Mutational analysis of a nanobody designed against a sce7726 family protein

The nanobody covers a patch of helix and loop on its target, a sce7726 family protein from Lactobacillaceae, where methionine and aromatic side chains lie among charged ones. All structures and binding outcomes described here are predictions, with no affinity measurements behind them.

Target sequence: MNKLDDKDIRAVLRKMVSAYKNARVFDEYTTYSGKSRADLVAINGHVNAFEIKSDYDSLNRLENQVREYDLNFERNCIVAGEKYIEEVSKIVPDHWGIIMARRNRENKVSLNYKRVAKLNPNLDFVSFTGLLESSKLRKIILDNNFYAKAGLNRDAVNGMFKYDLIAYLDSKLSRYQKSTLKGVIRAKLKEE

Starting nanobody: EVQLVESGGGLVQPGGSLTLSCAASGFTISSYNMAWYRQAPGKKRELVAGVNKDGRGFYMDSVKGRFTISRDNAKNSVYLQMNSLRAEDTAVYYCAARKDSDSPPAYWGQGTLVTVSS

Structure prediction before any mutation:
Amino acid sequence: MNKLDDKDIRAVLRKMVSAYKNARVFDEYTTYSGKSRADLVAINGHVNAFEIKSDYDSLNRLENQVREYDLNFERNCIVAGEKYIEEVSKIVPDHWGIIMARRNRENKVSLNYKRVAKLNPNLDFVSFTGLLESSKLRKIILDNNFYAKAGLNRDAVNGMFKYDLIAYLDSKLSRYQKSTLKGVIRAKLKEE
Amino acid sequence: EVQLVESGGGLVQPGGSLTLSCAASGFTISSYNMAWYRQAPGKKRELVAGVNKDGRGFYMDSVKGRFTISRDNAKNSVYLQMNSLRAEDTAVYYCAARKDSDSPPAYWGQGTLVTVSS
Repeated sequence: MNKLDDKDIRAVLRKMVSAYKNARVFDEYTTYSGKSRADLVAINGHVNAFEIKSDYDSLNRLENQVREYDLNFERNCIVAGEKYIEEVSKIVPDHWGIIMARRNRENKVSLNYKRVAKLNPNLDFVSFTGLLESSKLRKIILDNNFYAKAGLNRDAVNGMFKYDLIAYLDSKLSRYQKSTLKGVIRAKLKEE
Repeated sequence: EVQLVESGGGLVQPGGSLTLSCAASGFTISSYNMAWYRQAPGKKRELVAGVNKDGRGFYMDSVKGRFTISRDNAKNSVYLQMNSLRAEDTAVYYCAARKDSDSPPAYWGQGTLVTVSS
């Protein structure tokens, strides 16, 4: 059996996630900090990130990638070759999905869920909100009156450094208000 | 060498006034958004007020109506007029320069201490 490489797995994964109705798929999606880049992100409701570990990859960076992904994405999934499934199951948290990649009898790559991803309990509001481009984020905040709920004026929203704006909202908005804002953000991330 | 140098800090009684100055050298502030931050003991550094390239100022609610930020591009300087000072305004005040709203501050000053106490 030939080893599974990243390209083989990625092609099948993209096809699988693109089959969802109204899904938008992104390659090489950079995290807010810029420290990591998700192999694939699919948005059909929540923001779903996928990390691919082919037969040619090591798992040395996986713990750091897990931490970074959990700051940024609403559902996270590891896609790994059969040889890695038991090891990745010990490394990724219980809320991560696990997809096994293997070649079938026809020597075609197949993907099988070992575990479906749960909603990420460790999502960082600042990192998730920061994924959205600044002008679009400021427009959302202004158009949906999040600034008024946080005690900001329009000039402050347009004038604050993005990180300061997001950190301020994090400190002032209620859990419900943050959940509402995240919903508008994920819809906007799907568009671009 | 790029520098931002704050001055004008000091001890003042509650209800008093101070003017902070921030003189820039090594770059021209005309293409930068300028801001004042402050850090009180045991607290995180927080934004106080800013003034954009176009001269439009903005203020956090804690200082709105009491503080006025201004810029003088000809003098390469930014000012913070602080009126009706309160004990909670006690902090080290920092001047900062940002290229735009999406960039972290490129330059910081060393800070000037303001103490509001009887």

Residues are numbered sequentially along each chain, without an antibody numbering scheme. In the starting model, the binder's CDR3 loop meets target Ser134, Arg138 and the stretch from Asn158 to Lys162, while CDR2 lies around target Asp155. In the binder's framework, Tyr37 hydrogen-bonds to target Asp164, and Leu47 and Met60 rest against target Met160. All mutations are in the binder, each made on the best design so far.

1. Asp102 to Val alters a CDR3 residue that hydrogen-bonds to target Ser134 and forms a salt bridge with Arg138, close to the similarly charged Glu133. Computed binding goes down sharply. The variant has no reliable placement on the target, probably because valine cannot replace either polar bond.

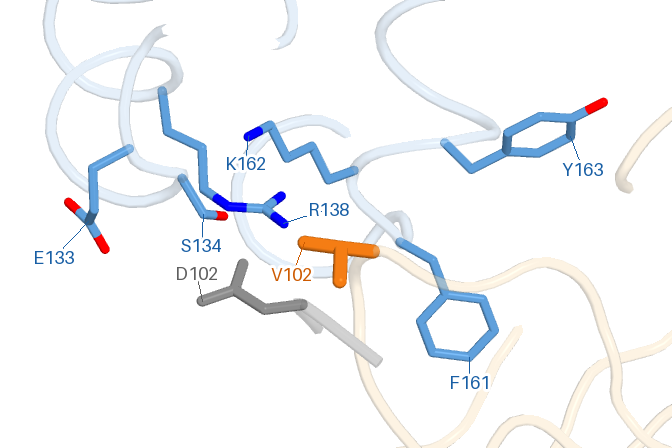
Asp102 to Val, with the old side chain in gray, the new one in orange and target residues, including Glu133, Ser134 and Arg138, in blue. Here and below, any dashes link polar atoms that lie close in one sampled model; the text counts only contacts that most of the models share.

2. Gly57 to Glu adds an acidic side chain in CDR2, where glycine only grazes target Asp155. Computed binding is essentially unchanged, and Gly57 stays. Glutamate makes the same marginal contact, suggesting that this position lies at the edge of the interface.

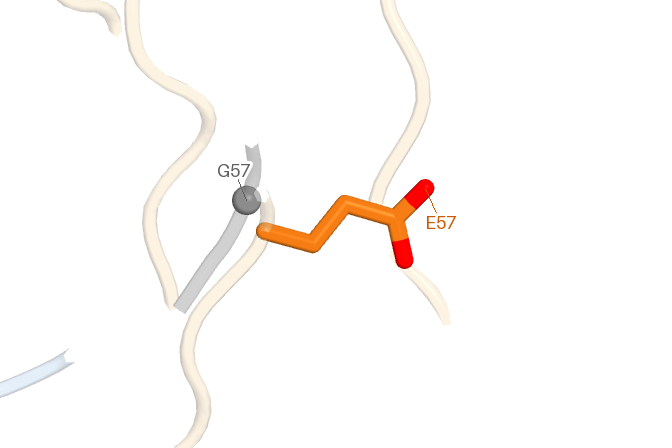
Gly57 to Glu, with no target residue near enough to be drawn.

3. Pro105 to Trp replaces a CDR3 proline in faint contact with target Phe161. The result is a large drop in computed binding, with no dependable bound arrangement. Proline restricts the backbone, so the loop may need that stiffness or may lack room for tryptophan.

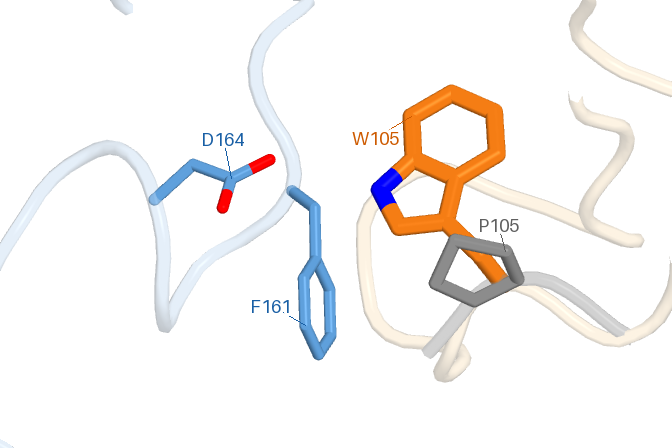
Pro105 to Trp, overlaid on the earlier pose beside target Phe161 and Asp164.

4. Ser103 to Val changes another CDR3 residue that just brushes target Phe161. Computed binding goes down, and the binder's position becomes uncertain. So slight a contact does not explain the loss, although a branched side chain might distort the loop.

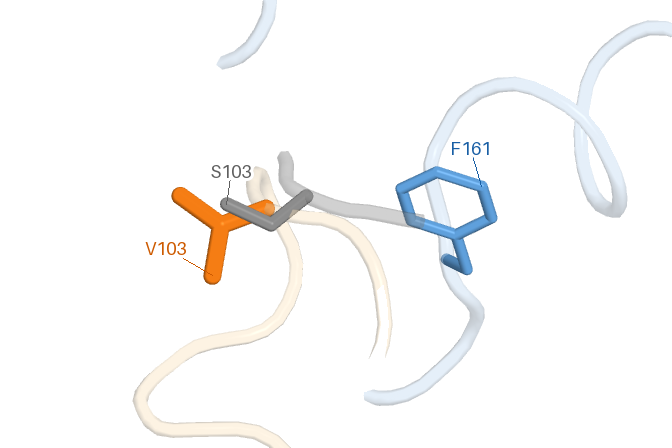
Ser103 to Val, shown with target Phe161.

5. Ser101 to Arg lengthens a CDR3 residue that hydrogen-bonds to the backbone of target Asn158 and, through its own backbone, to Arg138 and the backbone of Lys162. Computed binding goes up, making this the best design so far. Arginine keeps those bonds and also packs against target Arg138. The added contact appears to outweigh the cost of bringing positive charges together.

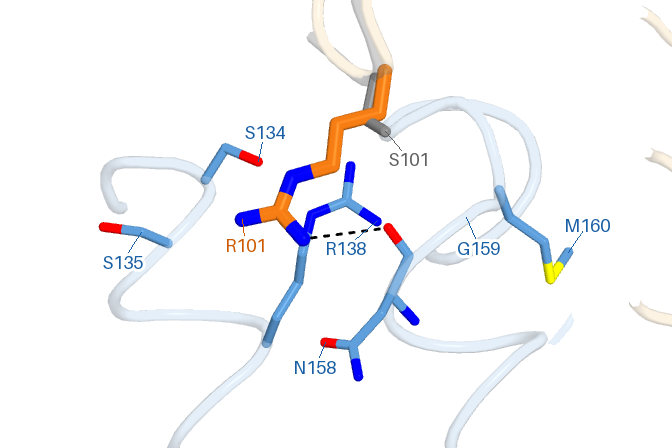
Ser101 to Arg among target residues including Ser134, Arg138 and Asn158.

6. Asp102 to Leu removes the carboxylate that engages target Ser134 and Arg138, now with Arg101 next to it in the binder. Computed binding falls steeply, and the complex cannot be modelled with confidence. Leucine and valine differ in size and shape yet fare alike, which points to the lost polar bonds as the cause.

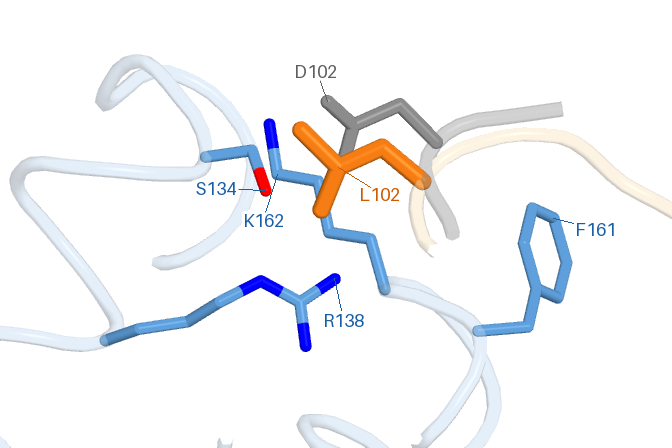
Asp102 to Leu, overlaid on the earlier pose with target Ser134, Arg138, Phe161 and Lys162.

7. Arg101 to Lys keeps the positive charge of a residue that touches target Arg138, Asn158 and Lys162. This lowers computed binding. Lysine makes the same kinds of contact, but binder Arg98 loses its hydrogen bond to the backbone of target Gly159. Charge alone seems insufficient, and arginine's flat guanidinium group may seat the loop better.

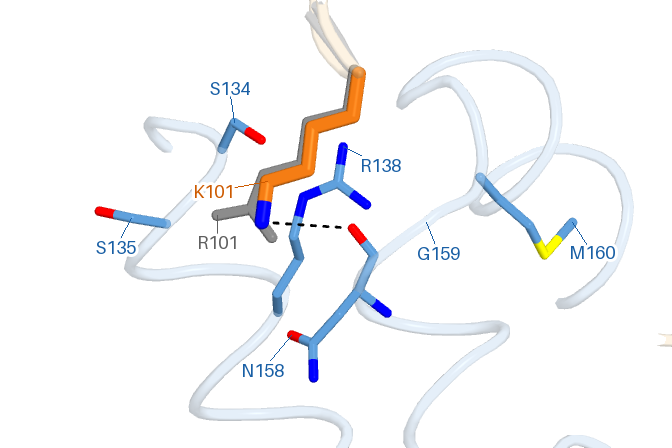
Arg101 to Lys near target Arg138, Asn158 and Gly159.

8. Arg101 to Tyr puts an aromatic ring where arginine lies against target Arg138 and bonds to the Asn158 backbone. Computed binding goes down by a wide margin. Tyrosine packs against target Arg138 and Gly159 and keeps the backbone bond to Lys162, but the hydrogen bonds to Arg138 and Asn158 disappear. Binder Asp102 also loses its salt bridge, suggesting that the ring disturbs the neighbouring polar network.

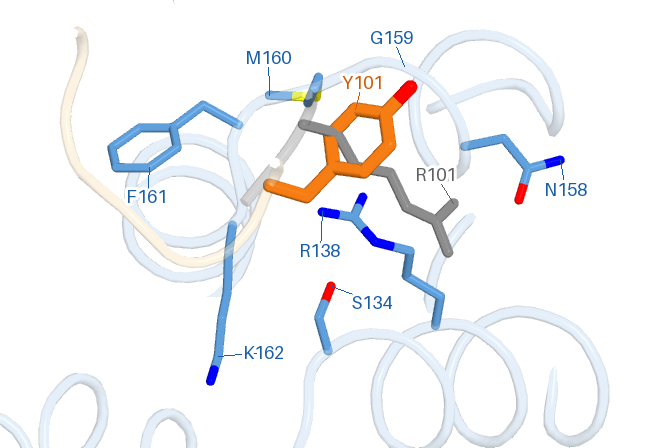
Arg101 to Tyr with target residues including Arg138, Asn158, Gly159 and Lys162.

9. Arg98 to His shortens a CDR3 residue that rests on target Phe161 and hydrogen-bonds to the Gly159 backbone. Computed binding rises, and His98 is carried forward with Arg101. Histidine gives up the hydrogen bond but stays against Phe161, while binder Asp61 gains a hydrogen bond to target Asn153. A compact, largely neutral ring may suit this aromatic neighbour better than a long charged chain.

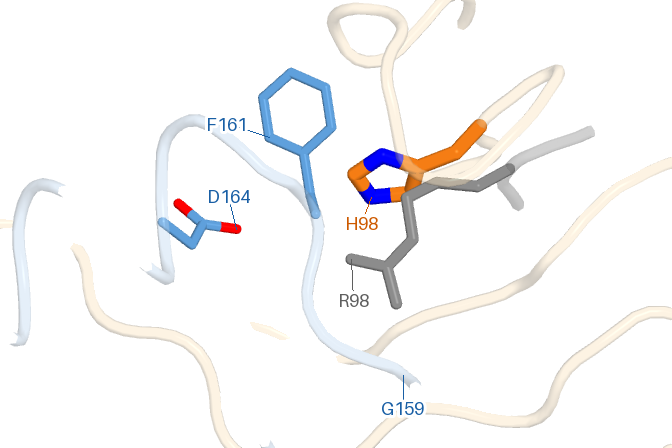
Arg98 to His beside target Gly159, Phe161 and Asp164.

10. Arg101 to Ser restores the starting residue alongside His98, removing the side chain that lies against target Arg138. A large fall in computed binding follows. The binder shifts, with serine touching target Phe161 and making backbone bonds to Lys162 and Tyr163. New contacts form elsewhere, but binder Phe58 leaves target Asp155 and Ala156, and binder Tyr59 loses a backbone hydrogen bond to target Asn153. Arg101 therefore seems to help hold the whole binder in place.

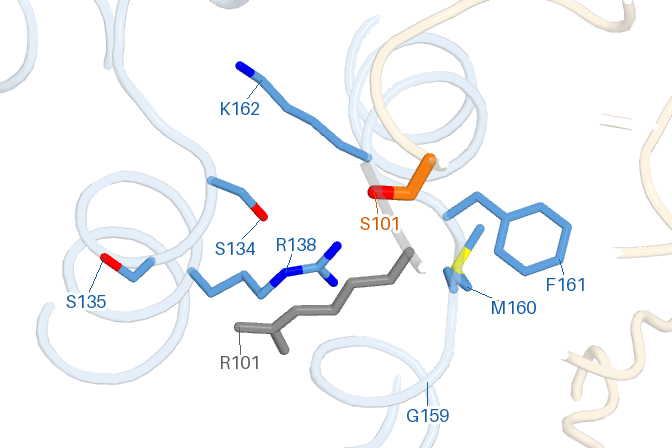
Arg101 to Ser with target residues including Arg138, Phe161 and Lys162.

11. Asp100 to Arg reverses the charge of a CDR3 residue that scarcely reaches target Phe161. Computed binding goes down. Arginine finds no consistent partner on the target, so direct contacts leave the decline unexplained.

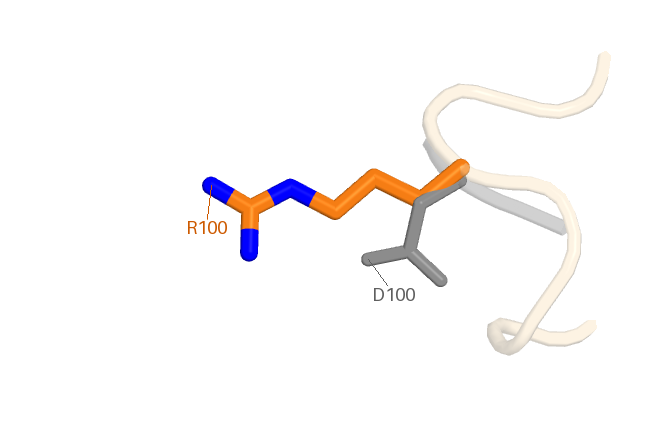
Asp100 to Arg, with no target residue within drawing range.

12. Pro104 to Ser replaces a CDR3 proline that at this stage leans on target Tyr163. Computed binding holds about level, and the proline is retained. Serine makes no lasting contact with the target, which suggests that this packing contributes little.

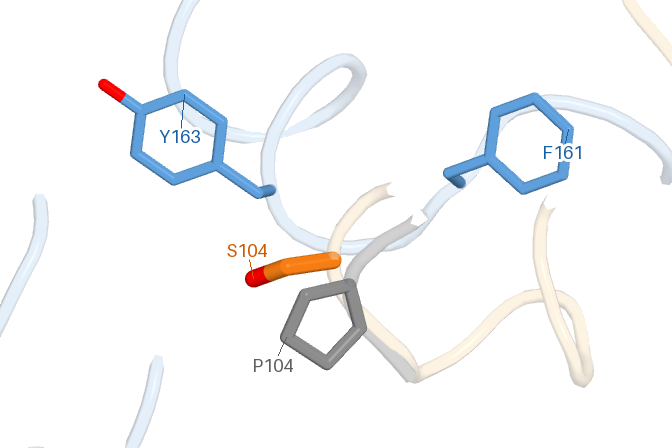
Pro104 to Ser, shown with target Phe161 and Tyr163.

13. Phe58 to Arg introduces a charge in CDR2, where the ring lies across target Asp155, Ala156, Gly159 and Met160. Computed binding goes up, and Arg58 joins His98 and Arg101 in the best design so far. The binder settles into a shifted position, with Arg58 against target Phe161 and in a salt bridge with Asp164. Binder Tyr37 gains packing against target Tyr163, and binder Lys44 forms a salt bridge with target Asp170. These gains plausibly outweigh the framework contacts lost at target Leu152, Asn153 and Met160.

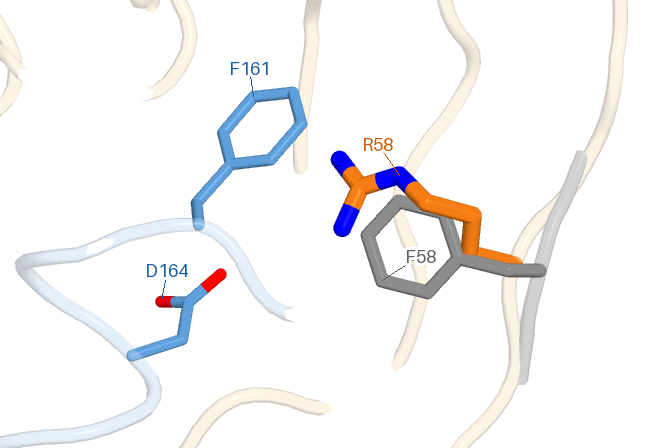
Phe58 to Arg beside target Phe161 and Asp164, with the earlier binder overlaid on the new pose.

14. Arg58 to Met substitutes a flexible, neutral chain for the residue that contacts target Phe161 and Asp164. Computed binding drops markedly. Methionine lies against target Gly159 and Met160 instead, and binder Tyr37 and Lys44 lose their contacts with target Tyr163 and Asp170, respectively. The salt bridge to Asp164 may be what supports the orientation these framework contacts require.

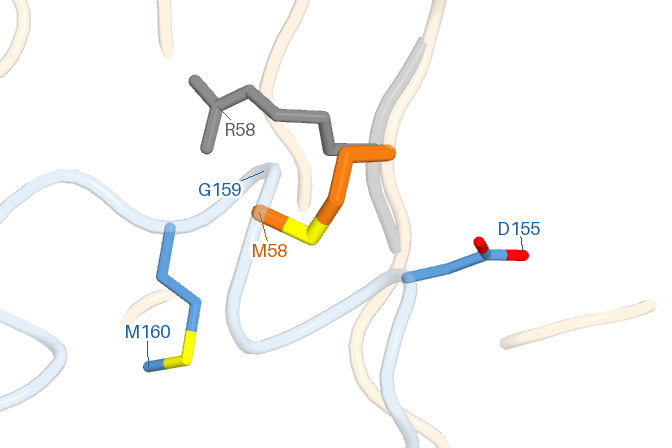
Arg58 to Met near target Asp155, Gly159 and Met160, with the earlier binder overlaid on the new pose.

15. Arg101 to Tyr is now made in the shifted complex, where arginine hydrogen-bonds to the backbones of target Asn158, Gly159, Met160 and Lys162 and rests on Phe161. Computed binding again goes down sharply. Tyrosine retains only the Phe161 packing and the Lys162 backbone bond, and binder Asp102 once more loses its salt bridge to target Arg138. A rigid ring with a hydroxyl apparently cannot match arginine as a hydrogen-bond donor.

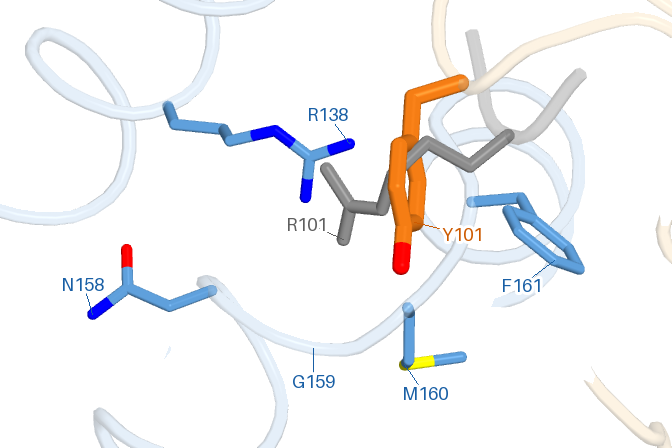
Arg101 to Tyr with target Arg138 and the stretch from Asn158 to Phe161.

16. Arg58 to Val places a short, branched side chain where arginine reaches target Phe161 and Asp164. The loss in computed binding is large. Valine only skims target Gly159 and Met160, and binder Lys44 no longer packs against target Asp170. Together with phenylalanine and methionine, this suggests that hydrophobic contact here is a poor substitute for the salt bridge.

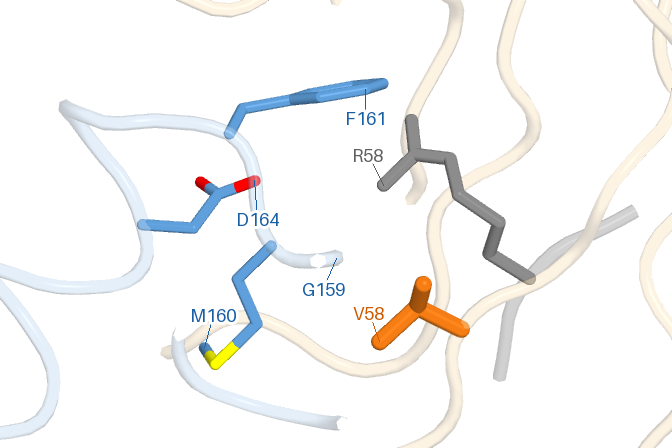
Arg58 to Val near target Gly159, Met160, Phe161 and Asp164.

17. Arg101 to Asp reverses the charge of a residue that sits near target Arg138 and bonds to the backbone from Asn158 to Met160. Computed binding goes down, and Arg101 stays. Aspartate forms a salt bridge with target Arg138 and hydrogen bonds to Ser134 and the Lys162 backbone. However, the bonds to Asn158 through Met160 are gone, and binder Lys44 and Met60 lose packing against target Asp170 and Tyr168. Matching the nearby charge seems worth less than the contacts it displaces.

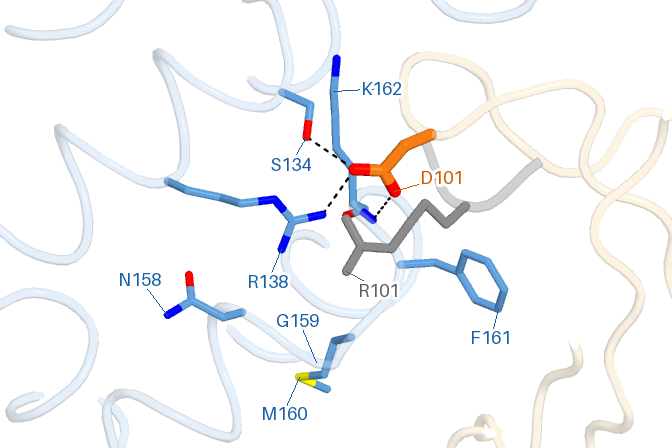
Arg101 to Asp with target residues including Ser134, Arg138 and Lys162.

The best design overall is variant 13, which combines Phe58 to Arg, Arg98 to His and Ser101 to Arg. Its computed binding is far above that of the starting nanobody, and its interface is predicted with confidence.

Final nanobody: EVQLVESGGGLVQPGGSLTLSCAASGFTISSYNMAWYRQAPGKKRELVAGVNKDGRGRYMDSVKGRFTISRDNAKNSVYLQMNSLRAEDTAVYYCAAHKDRDSPPAYWGQGTLVTVSS

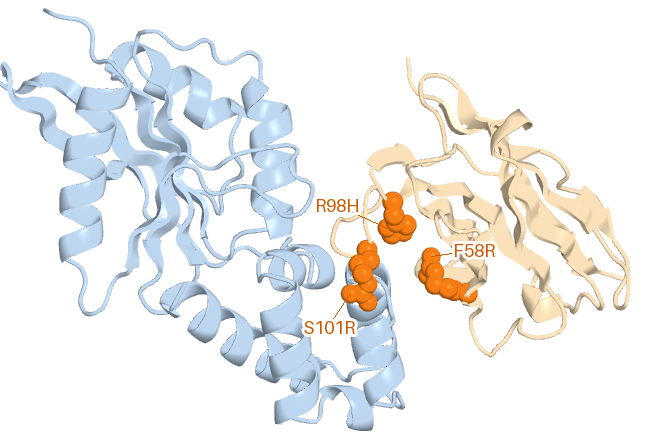
The final complex, with the target in pale blue, the binder in pale orange and the side chains that differ from the start as orange spheres.

The predictions favor a binder that surrounds target Phe161 and Tyr163 with packing contacts and secures them with polar bonds. Binder position 101 does best with arginine, which donates hydrogen bonds to the target backbone from Asn158 to Met160. Position 102 favors aspartate, facing target Ser134 and Arg138, and position 58 favors arginine, reaching past target Phe161 to Asp164. At position 98, histidine is preferred to arginine beside the target's aromatic rings. The binder's framework also takes part, with Tyr37 and Trp108 against target Tyr163 and Lys44 paired with target Asp170.

The predictions argue against hydrophobic side chains at binder positions 58 and 102, and against lysine, serine, tyrosine or aspartate at 101. They also disfavor the larger replacements tried at binder Asp100, Ser103 and Pro105, so a CDR3 residue that hardly touches the target should not be assumed free to change.